Interviewer: A tyrosine on a helix is the only aromatic residue at this site on our target, L-xylulose reductase from Araneoidea.

The target sequence is: MIANDMKTRGKGGAIVNVSSVMGFTVAPGYGVYCASKGAVDQLTRSMAVEFGPCNIRVNSVNPTVVRTRMAEKEGLLDKDNEFAQNMIKRTPLKRFADPEDVINPILFLLSDKAAMVTGITLPIDGGLAVNYV

The starting design, a 64-residue minibinder, is: LSSDVVEIELEKIRGKNSMSLRIIGIDEDGEEEEYLVNFPENATEAELEEYEELIEVAAKKLQQ

Predicted starting complex, target first:
Amino acid sequence: MIANDMKTRGKGGAIVNVSSVMGFTVAPGYGVYCASKGAVDQLTRSMAVEFGPCNIRVNSVNPTVVRTRMAEKEGLLDKDNEFAQNMIKRTPLKRFADPEDVINPILFLLSDKAAMVTGITLPIDGGLAVNYV
Amino acid sequence: LSSDVVEIELEKIRGKNSMSLRIIGIDEDGEEEEYLVNFPENATEAELEEYEELIEVAAKKLQQ
């Protein structure tokens, strides 16, 4: 799909796939969702290996809950939402991400300042995934 | 980005519930560079709305 046009052109480039922290963490009731994001993460690694010789870097960003209009509609921003509040409690930076928190790392990964960065799955999660307690 | 952005194209593939943001830039040598942000296939309707909001933010930042 994605990189075939870039590969055919031979000009190089950069790709970011938007995944989720649930690509490498899980929660009850989210099995299919987690599996789909795990697949995005493995696809990212496969693409990085396949397209590296064409000077095409491929990475993913793996956000936690992002404070969007949809998160608000789903009640994830409500202070009486126990699931969301427990997630914030487990998050070292003690908040969900804002949209710019996701876009800024994407722009970095697309830029030439990330010239040796390919094949990673970058958590944008305030430290949630590294905190086992 | 290191390149001057000259084009931003949003592609939606409705049969697969996927979206891609394609960004074309021109480097200092006048050569085009291509960047792609993929929002994976089979996104839920909730994810599609989230992705559209992220794309709005990205477009604003690229126009700075």

How do they meet?

Designer: The binder's third strand pairs with the target's strand from Ala14 to Val18, while its helix runs past that tyrosine, Tyr33, and on toward the target's Arg69 and Leu107. Every structure and outcome here is computed, not measured.

Interviewer: Arg22, on the binder's second strand, lies near the target's similarly charged Arg9. Does binding survive Arg22→Asn intact?

Designer: Yes, predicted binding is about the same. Asn makes no lasting contact, and the repulsion it removes seems unimportant. Arg stays.

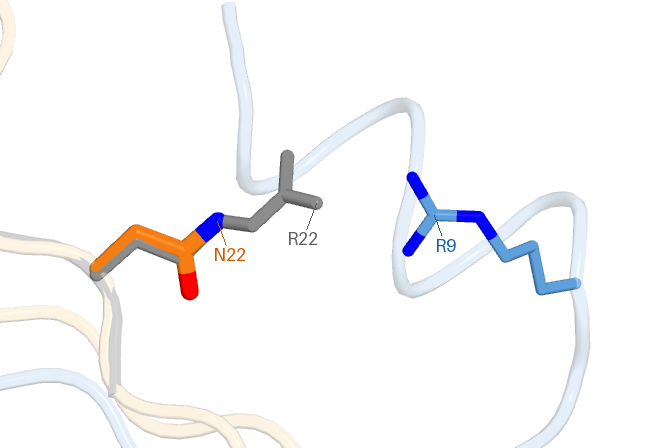
Arg22→Asn near the target's Arg9, with the old side chain gray, the new one orange and target residues blue. These views use one predicted model apiece and draw its polar contacts as dashes; only those that persist from model to model count as bonds in the text.

Interviewer: Phe39, on the binder's third strand, rests against the target's Val18. Would a Phe39→Trp mutant beat the starting design?

Designer: Probably not; it is predicted to fall short. Trp still reaches Val18, but the larger ring may crowd this spot.

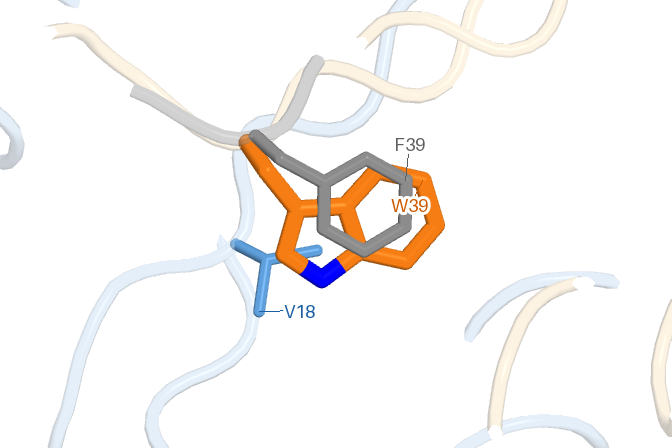
Phe39→Trp with the target's Val18.

Interviewer: On the same strand, Tyr35 leans on the target's Leu110. Does Tyr35→Asn improve binding?

Designer: Yes, in the prediction, making this the best design so far. Asn still touches Leu110 and hydrogen-bonds to the target's Ala14 backbone, which loses its bond to the binder's Glu34. The binder's Leu1 leaves the target's Ser111 and gains a backbone bond with Leu110. A short amide probably suits the exposed backbone along a strand's edge.

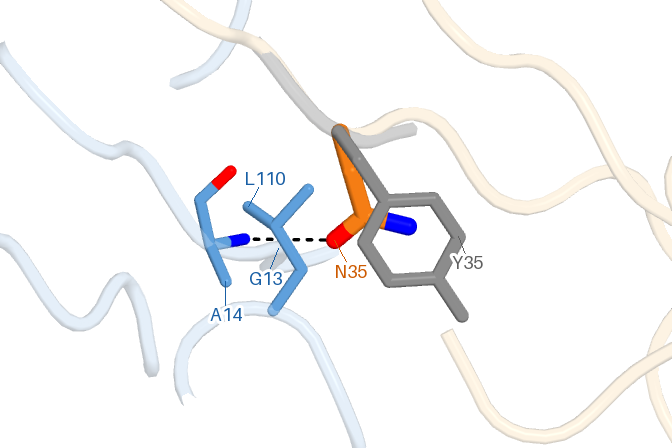
Tyr35→Asn with the target's Gly13, Ala14 and Leu110.

Interviewer: Back to the binder's Phe39, against the target's Val18. Would Phe39→Leu hold on more firmly?

Designer: Yes, the modelled hold is firmer, so Leu39 joins Asn35 in the best design so far. Leu only grazes Val18, but the binder's Tyr51 now meets that valine, giving up a hydrogen bond to the target's Lys37. The binder's Pro40 shifts from Val18 to the target's Asn17. Given the Trp result, less bulk here may let the neighbors settle better.

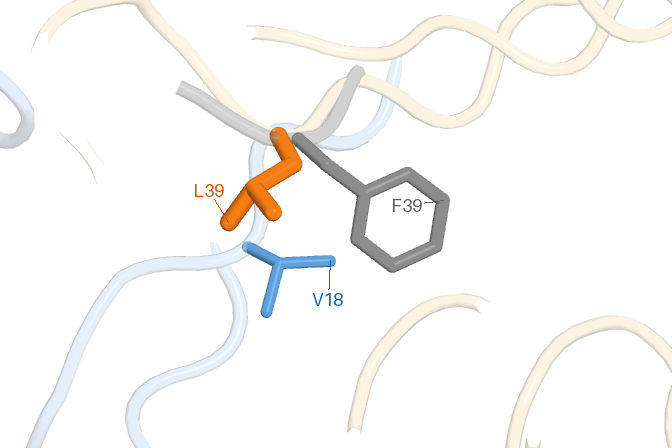
Phe39→Leu with the target's Val18.

Interviewer: Leu62, near the end of the binder's helix, touches the target's Leu107. Does binding survive Leu62→Tyr?

Designer: It is predicted to weaken, so Leu stays. Tyr still touches Leu107, and the binder's Asn35 lies against the target's Leu110. Those contacts don't explain the decline.

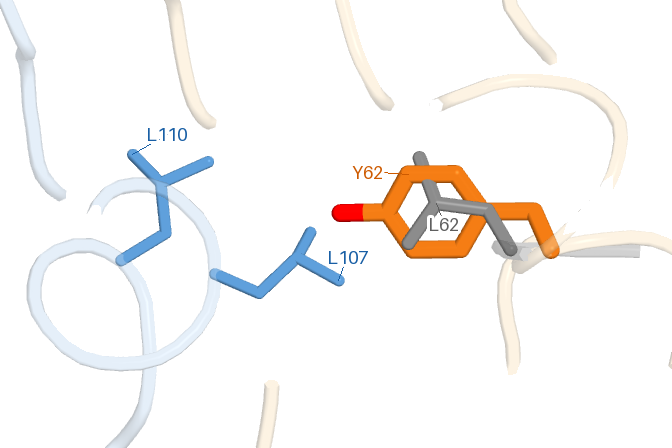
Leu62→Tyr with the target's Leu107 and Leu110.

Interviewer: The helix's Glu56 forms a salt bridge with the target's Arg69. Would Glu56→Gln beat the best design so far?

Designer: Probably not; they come out even in the prediction, and Glu stays. The bridge goes, as does contact between the binder's Leu54 and the target's Val102. Perhaps the bridge is dispensable because the binder's Glu53 also engages Arg69.

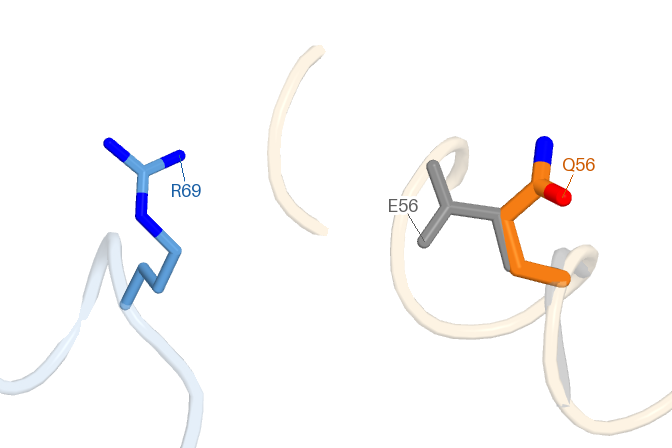
Glu56→Gln with the target's Arg69.

Interviewer: That Glu53 lies against the target's Thr68 and Arg69, bonding to both the arginine's backbone and its charged tip. Is Glu53→Met an improvement?

Designer: No, computed binding declines, so Glu stays. Met keeps only Thr68, and the binder's Glu56 loses its bridge too. Along the helix, Lys61 replaces Ala58 against the target's Ile103. The likely cost is losing a polar tip that can accept a hydrogen bond from Arg69's backbone.

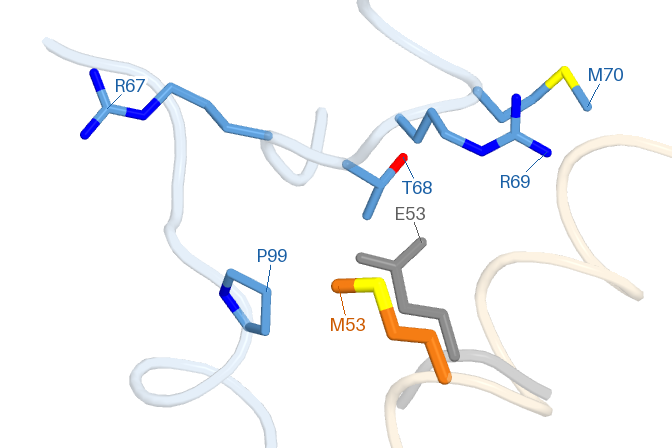
Glu53→Met with the target's Arg67, Thr68, Arg69, Met70 and Pro99.

Interviewer: The binder's Leu36 nestles among the target's Ile2, Met6 and Ile15, its backbone paired with Ala14 and Val16. Would Leu36→Trp grip more firmly?

Designer: No, the expected grip is about the same, and Leu remains. Trp keeps all those contacts, though the binder's Asn38 lies less snugly against the target's Asn17. This hydrophobic patch apparently accommodates extra bulk without rewarding it.

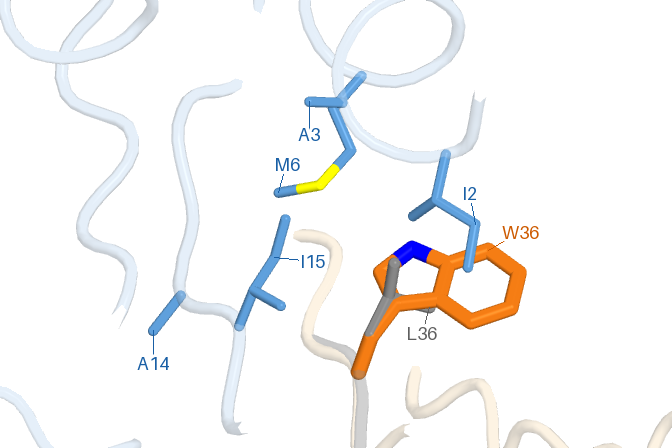
Leu36→Trp with the target's Ile2, Ala3, Met6, Ala14 and Ile15.

Interviewer: Tyr51, on the binder's helix, now sits against the target's Val18. Does binding survive Tyr51→Asn intact?

Designer: No, predicted binding weakens sharply, so Tyr stays. Asn hardly reaches Val18, and the binder's Thr44 loses the target's Tyr33. A small polar side chain probably leaves a gap where the ring covered a hydrophobic surface.

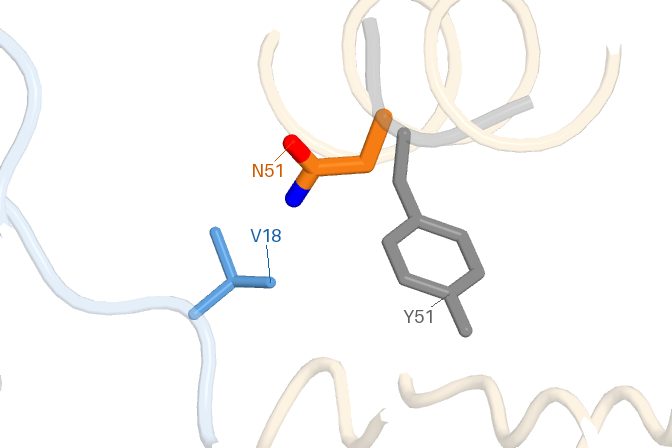
Tyr51→Asn with the target's Val18.

Interviewer: Glu32, on the binder's third strand, just brushes the target's Lys11. Would Glu32→Gln come out ahead?

Designer: Probably not; the prediction has them level, and Glu stays. Gln brushes Lys11 just as lightly, suggesting that charge matters little at this fringe.

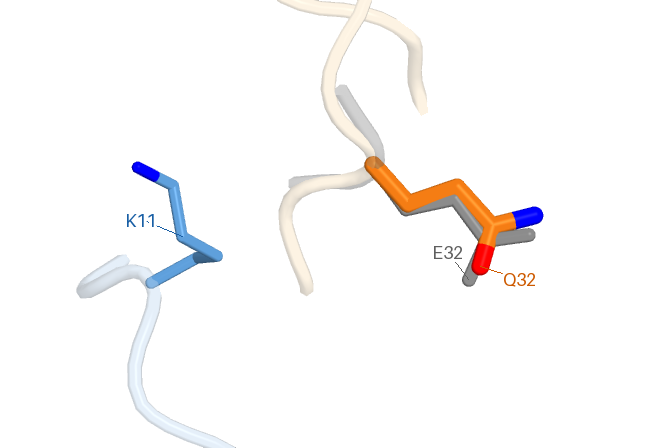
Glu32→Gln with the target's Lys11.

Interviewer: The binder's Glu47, early in the helix, rests against and hydrogen-bonds to the target's Tyr33, and forms a salt bridge with its Lys37. Does Glu47→Lys improve binding?

Designer: No, modelled binding falls steeply, so Glu stays. Lys holds neither partner, and the binder's Pro40 and Thr44 lose the target's Asn17 and Tyr33, respectively. A tyrosine hydroxyl and a lysine together suit a carboxylate, and losing that match is the likely cause.

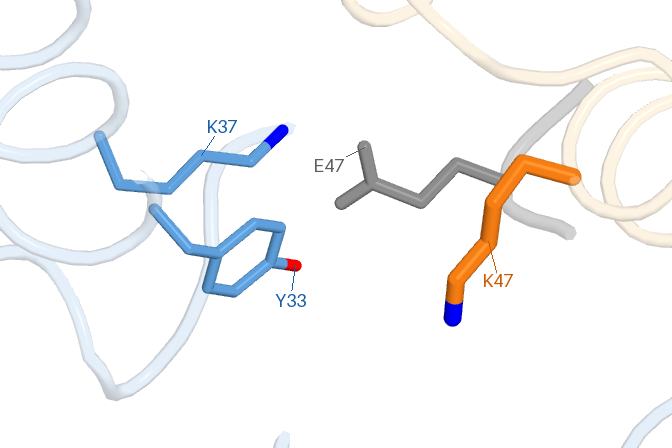
Glu47→Lys with the target's Tyr33 and Lys37.

Interviewer: Leu1, at the binder's tip, touches the target's Leu110 and shares a backbone bond with it. Would Leu1→Met hold more firmly?

Designer: No, about as firmly by prediction, so Leu stays. Met keeps both contacts, while its backbone and the binder's Ser2 gain hydrogen bonds to the target's Asp112. Such bonds at an exposed chain end may be worth little.

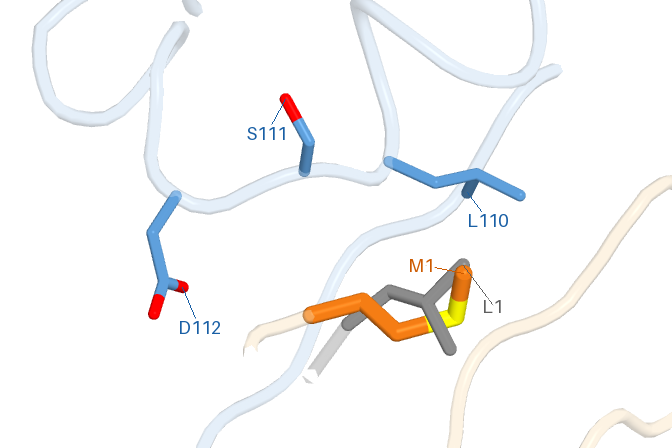
Leu1→Met with the target's Leu110, Ser111 and Asp112.

Interviewer: Return to the binder's Glu53, against the target's Thr68 and Arg69. Does binding survive Glu53→Gln?

Designer: Yes, it is predicted intact, though with no gain, so Glu stays. Gln loses the salt bridge but still touches both residues and bonds to Arg69's backbone. Set beside Met, this suggests that the bond and the close fit matter more than the charge.

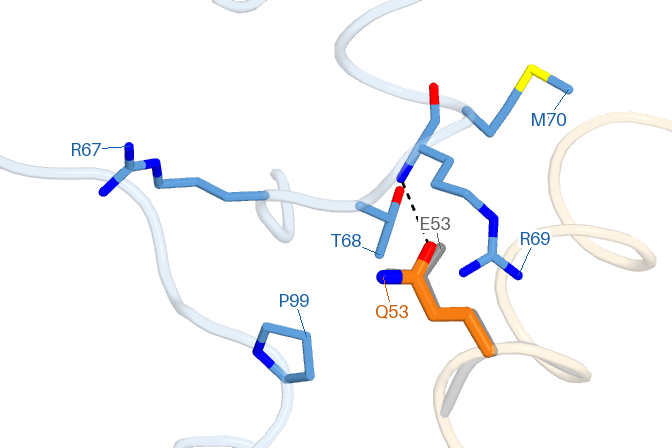
Glu53→Gln with the target's Arg67, Thr68, Arg69, Met70 and Pro99.

Interviewer: Ala46, near the start of the binder's helix, touches the target's Met70. Would Ala46→Glu beat the best design so far?

Designer: Probably not; a tie is expected, and Ala stays. Glu keeps Met70 but brings its charge near the target's Glu74. The position seems to tolerate both the length and the repulsion.

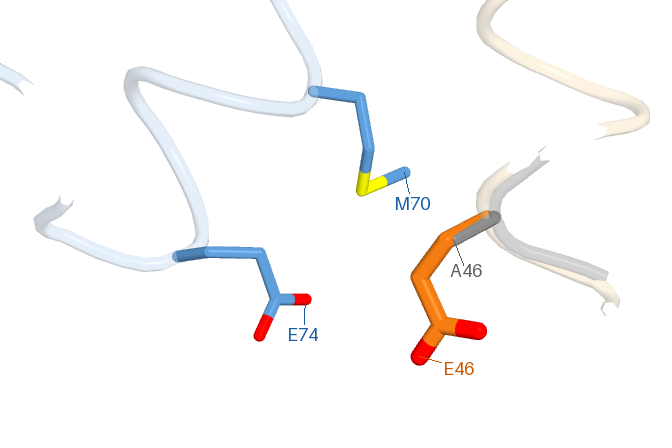
Ala46→Glu with the target's Met70 and Glu74.

Interviewer: Take the binder's Glu56 again, bridged to the target's Arg69. Is Glu56→Asp an improvement?

Designer: No, computed binding is on a par, so Glu stays. Asp keeps the charge but seems too short to reach. As with Gln, the bridge disappears at no evident cost.

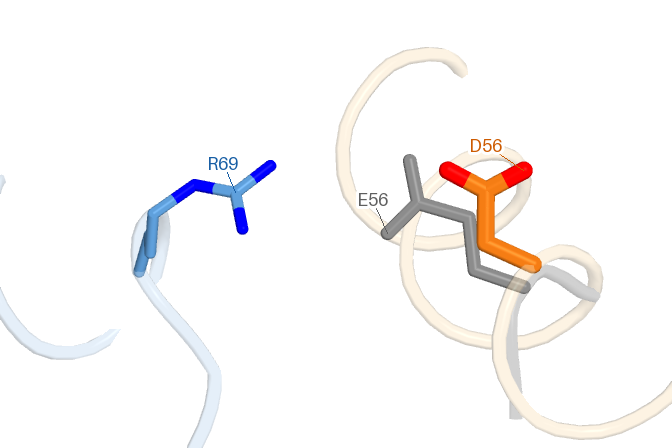
Glu56→Asp with the target's Arg69.

Interviewer: And the binder's Glu47, bonded to the target's Tyr33 and Lys37: would Glu47→Gln hold more firmly?

Designer: No, far less firmly in the prediction, so Glu stays. Gln still touches Tyr33 but loses the hydrogen bond and the salt bridge, and the binder's Thr44 again leaves Tyr33. Since both a positive and a neutral replacement fare poorly, the carboxylate itself appears necessary.

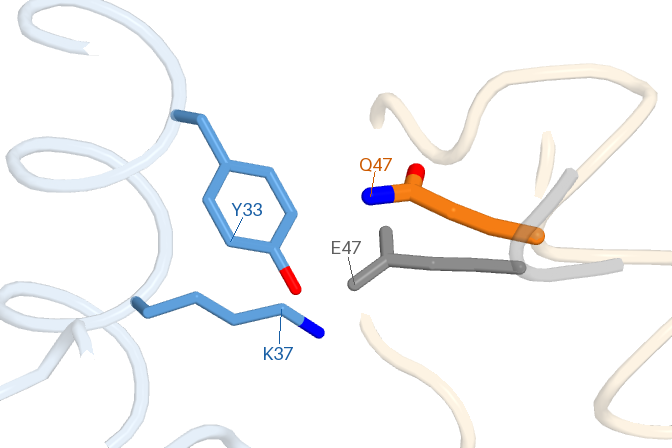
Glu47→Gln with the target's Tyr33 and Lys37.

Interviewer: Glu9, on the binder's first strand, has no lasting contact with the target. Does binding survive Glu9→Lys?

Designer: Yes, and it is predicted to improve, so the swap is kept. Lys makes no lasting contact either. Elsewhere, the binder's Ser3 gains hydrogen bonds to the target's Asp112 and its Ile13 meets the target's Ile2, while its Leu1 stops nestling against Leu110. The effect may be indirect; the contacts don't establish a cause.

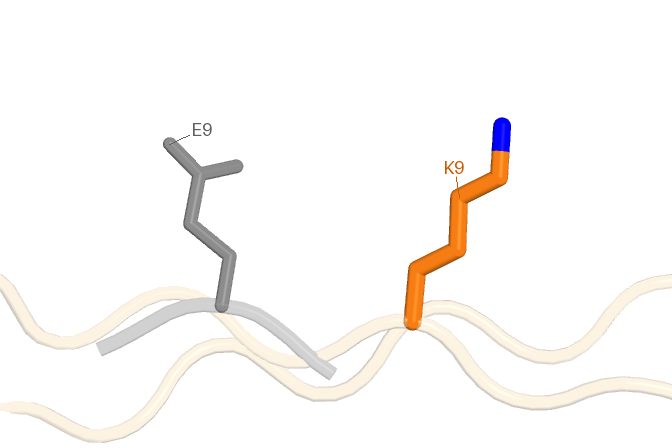
Glu9→Lys, with the old binder laid onto the new pose and no target residue close enough to be drawn.

Interviewer: Which design is best overall?

Designer: The Glu9→Lys/Tyr35→Asn/Phe39→Leu mutant, with a confidently modelled interface and far better predicted binding than the start.

Its sequence is: LSSDVVEIKLEKIRGKNSMSLRIIGIDEDGEEEENLVNLPENATEAELEEYEELIEVAAKKLQQ

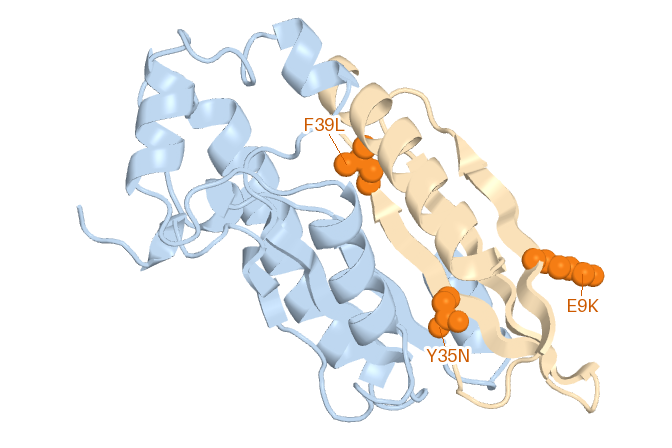
The final complex, with the target pale blue, the binder pale orange and side chains that differ from the start as orange spheres.

Interviewer: What does this target want from a binder?

Designer: The predictions favor, above all, a carboxylate at binder position 47, facing the target's Tyr33 and Lys37, and a large side chain like Tyr at 51, covering its Val18. At 53 they favor Glu or Gln, able to bond to the target's Arg69 backbone. Along the paired strand, they favor Asn at 35, accept hydrophobic Leu or Trp at 36, and prefer Leu to an aromatic ring at 39. Lys at 9 is also favored, for unclear reasons.

Charge changes at binder positions 22, 32, 46 and 56 make little predicted difference. The swaps to avoid are those that neutralize or reverse the charge at 47, or put Asn at 51, Met at 53, Trp at 39 or Tyr at 62.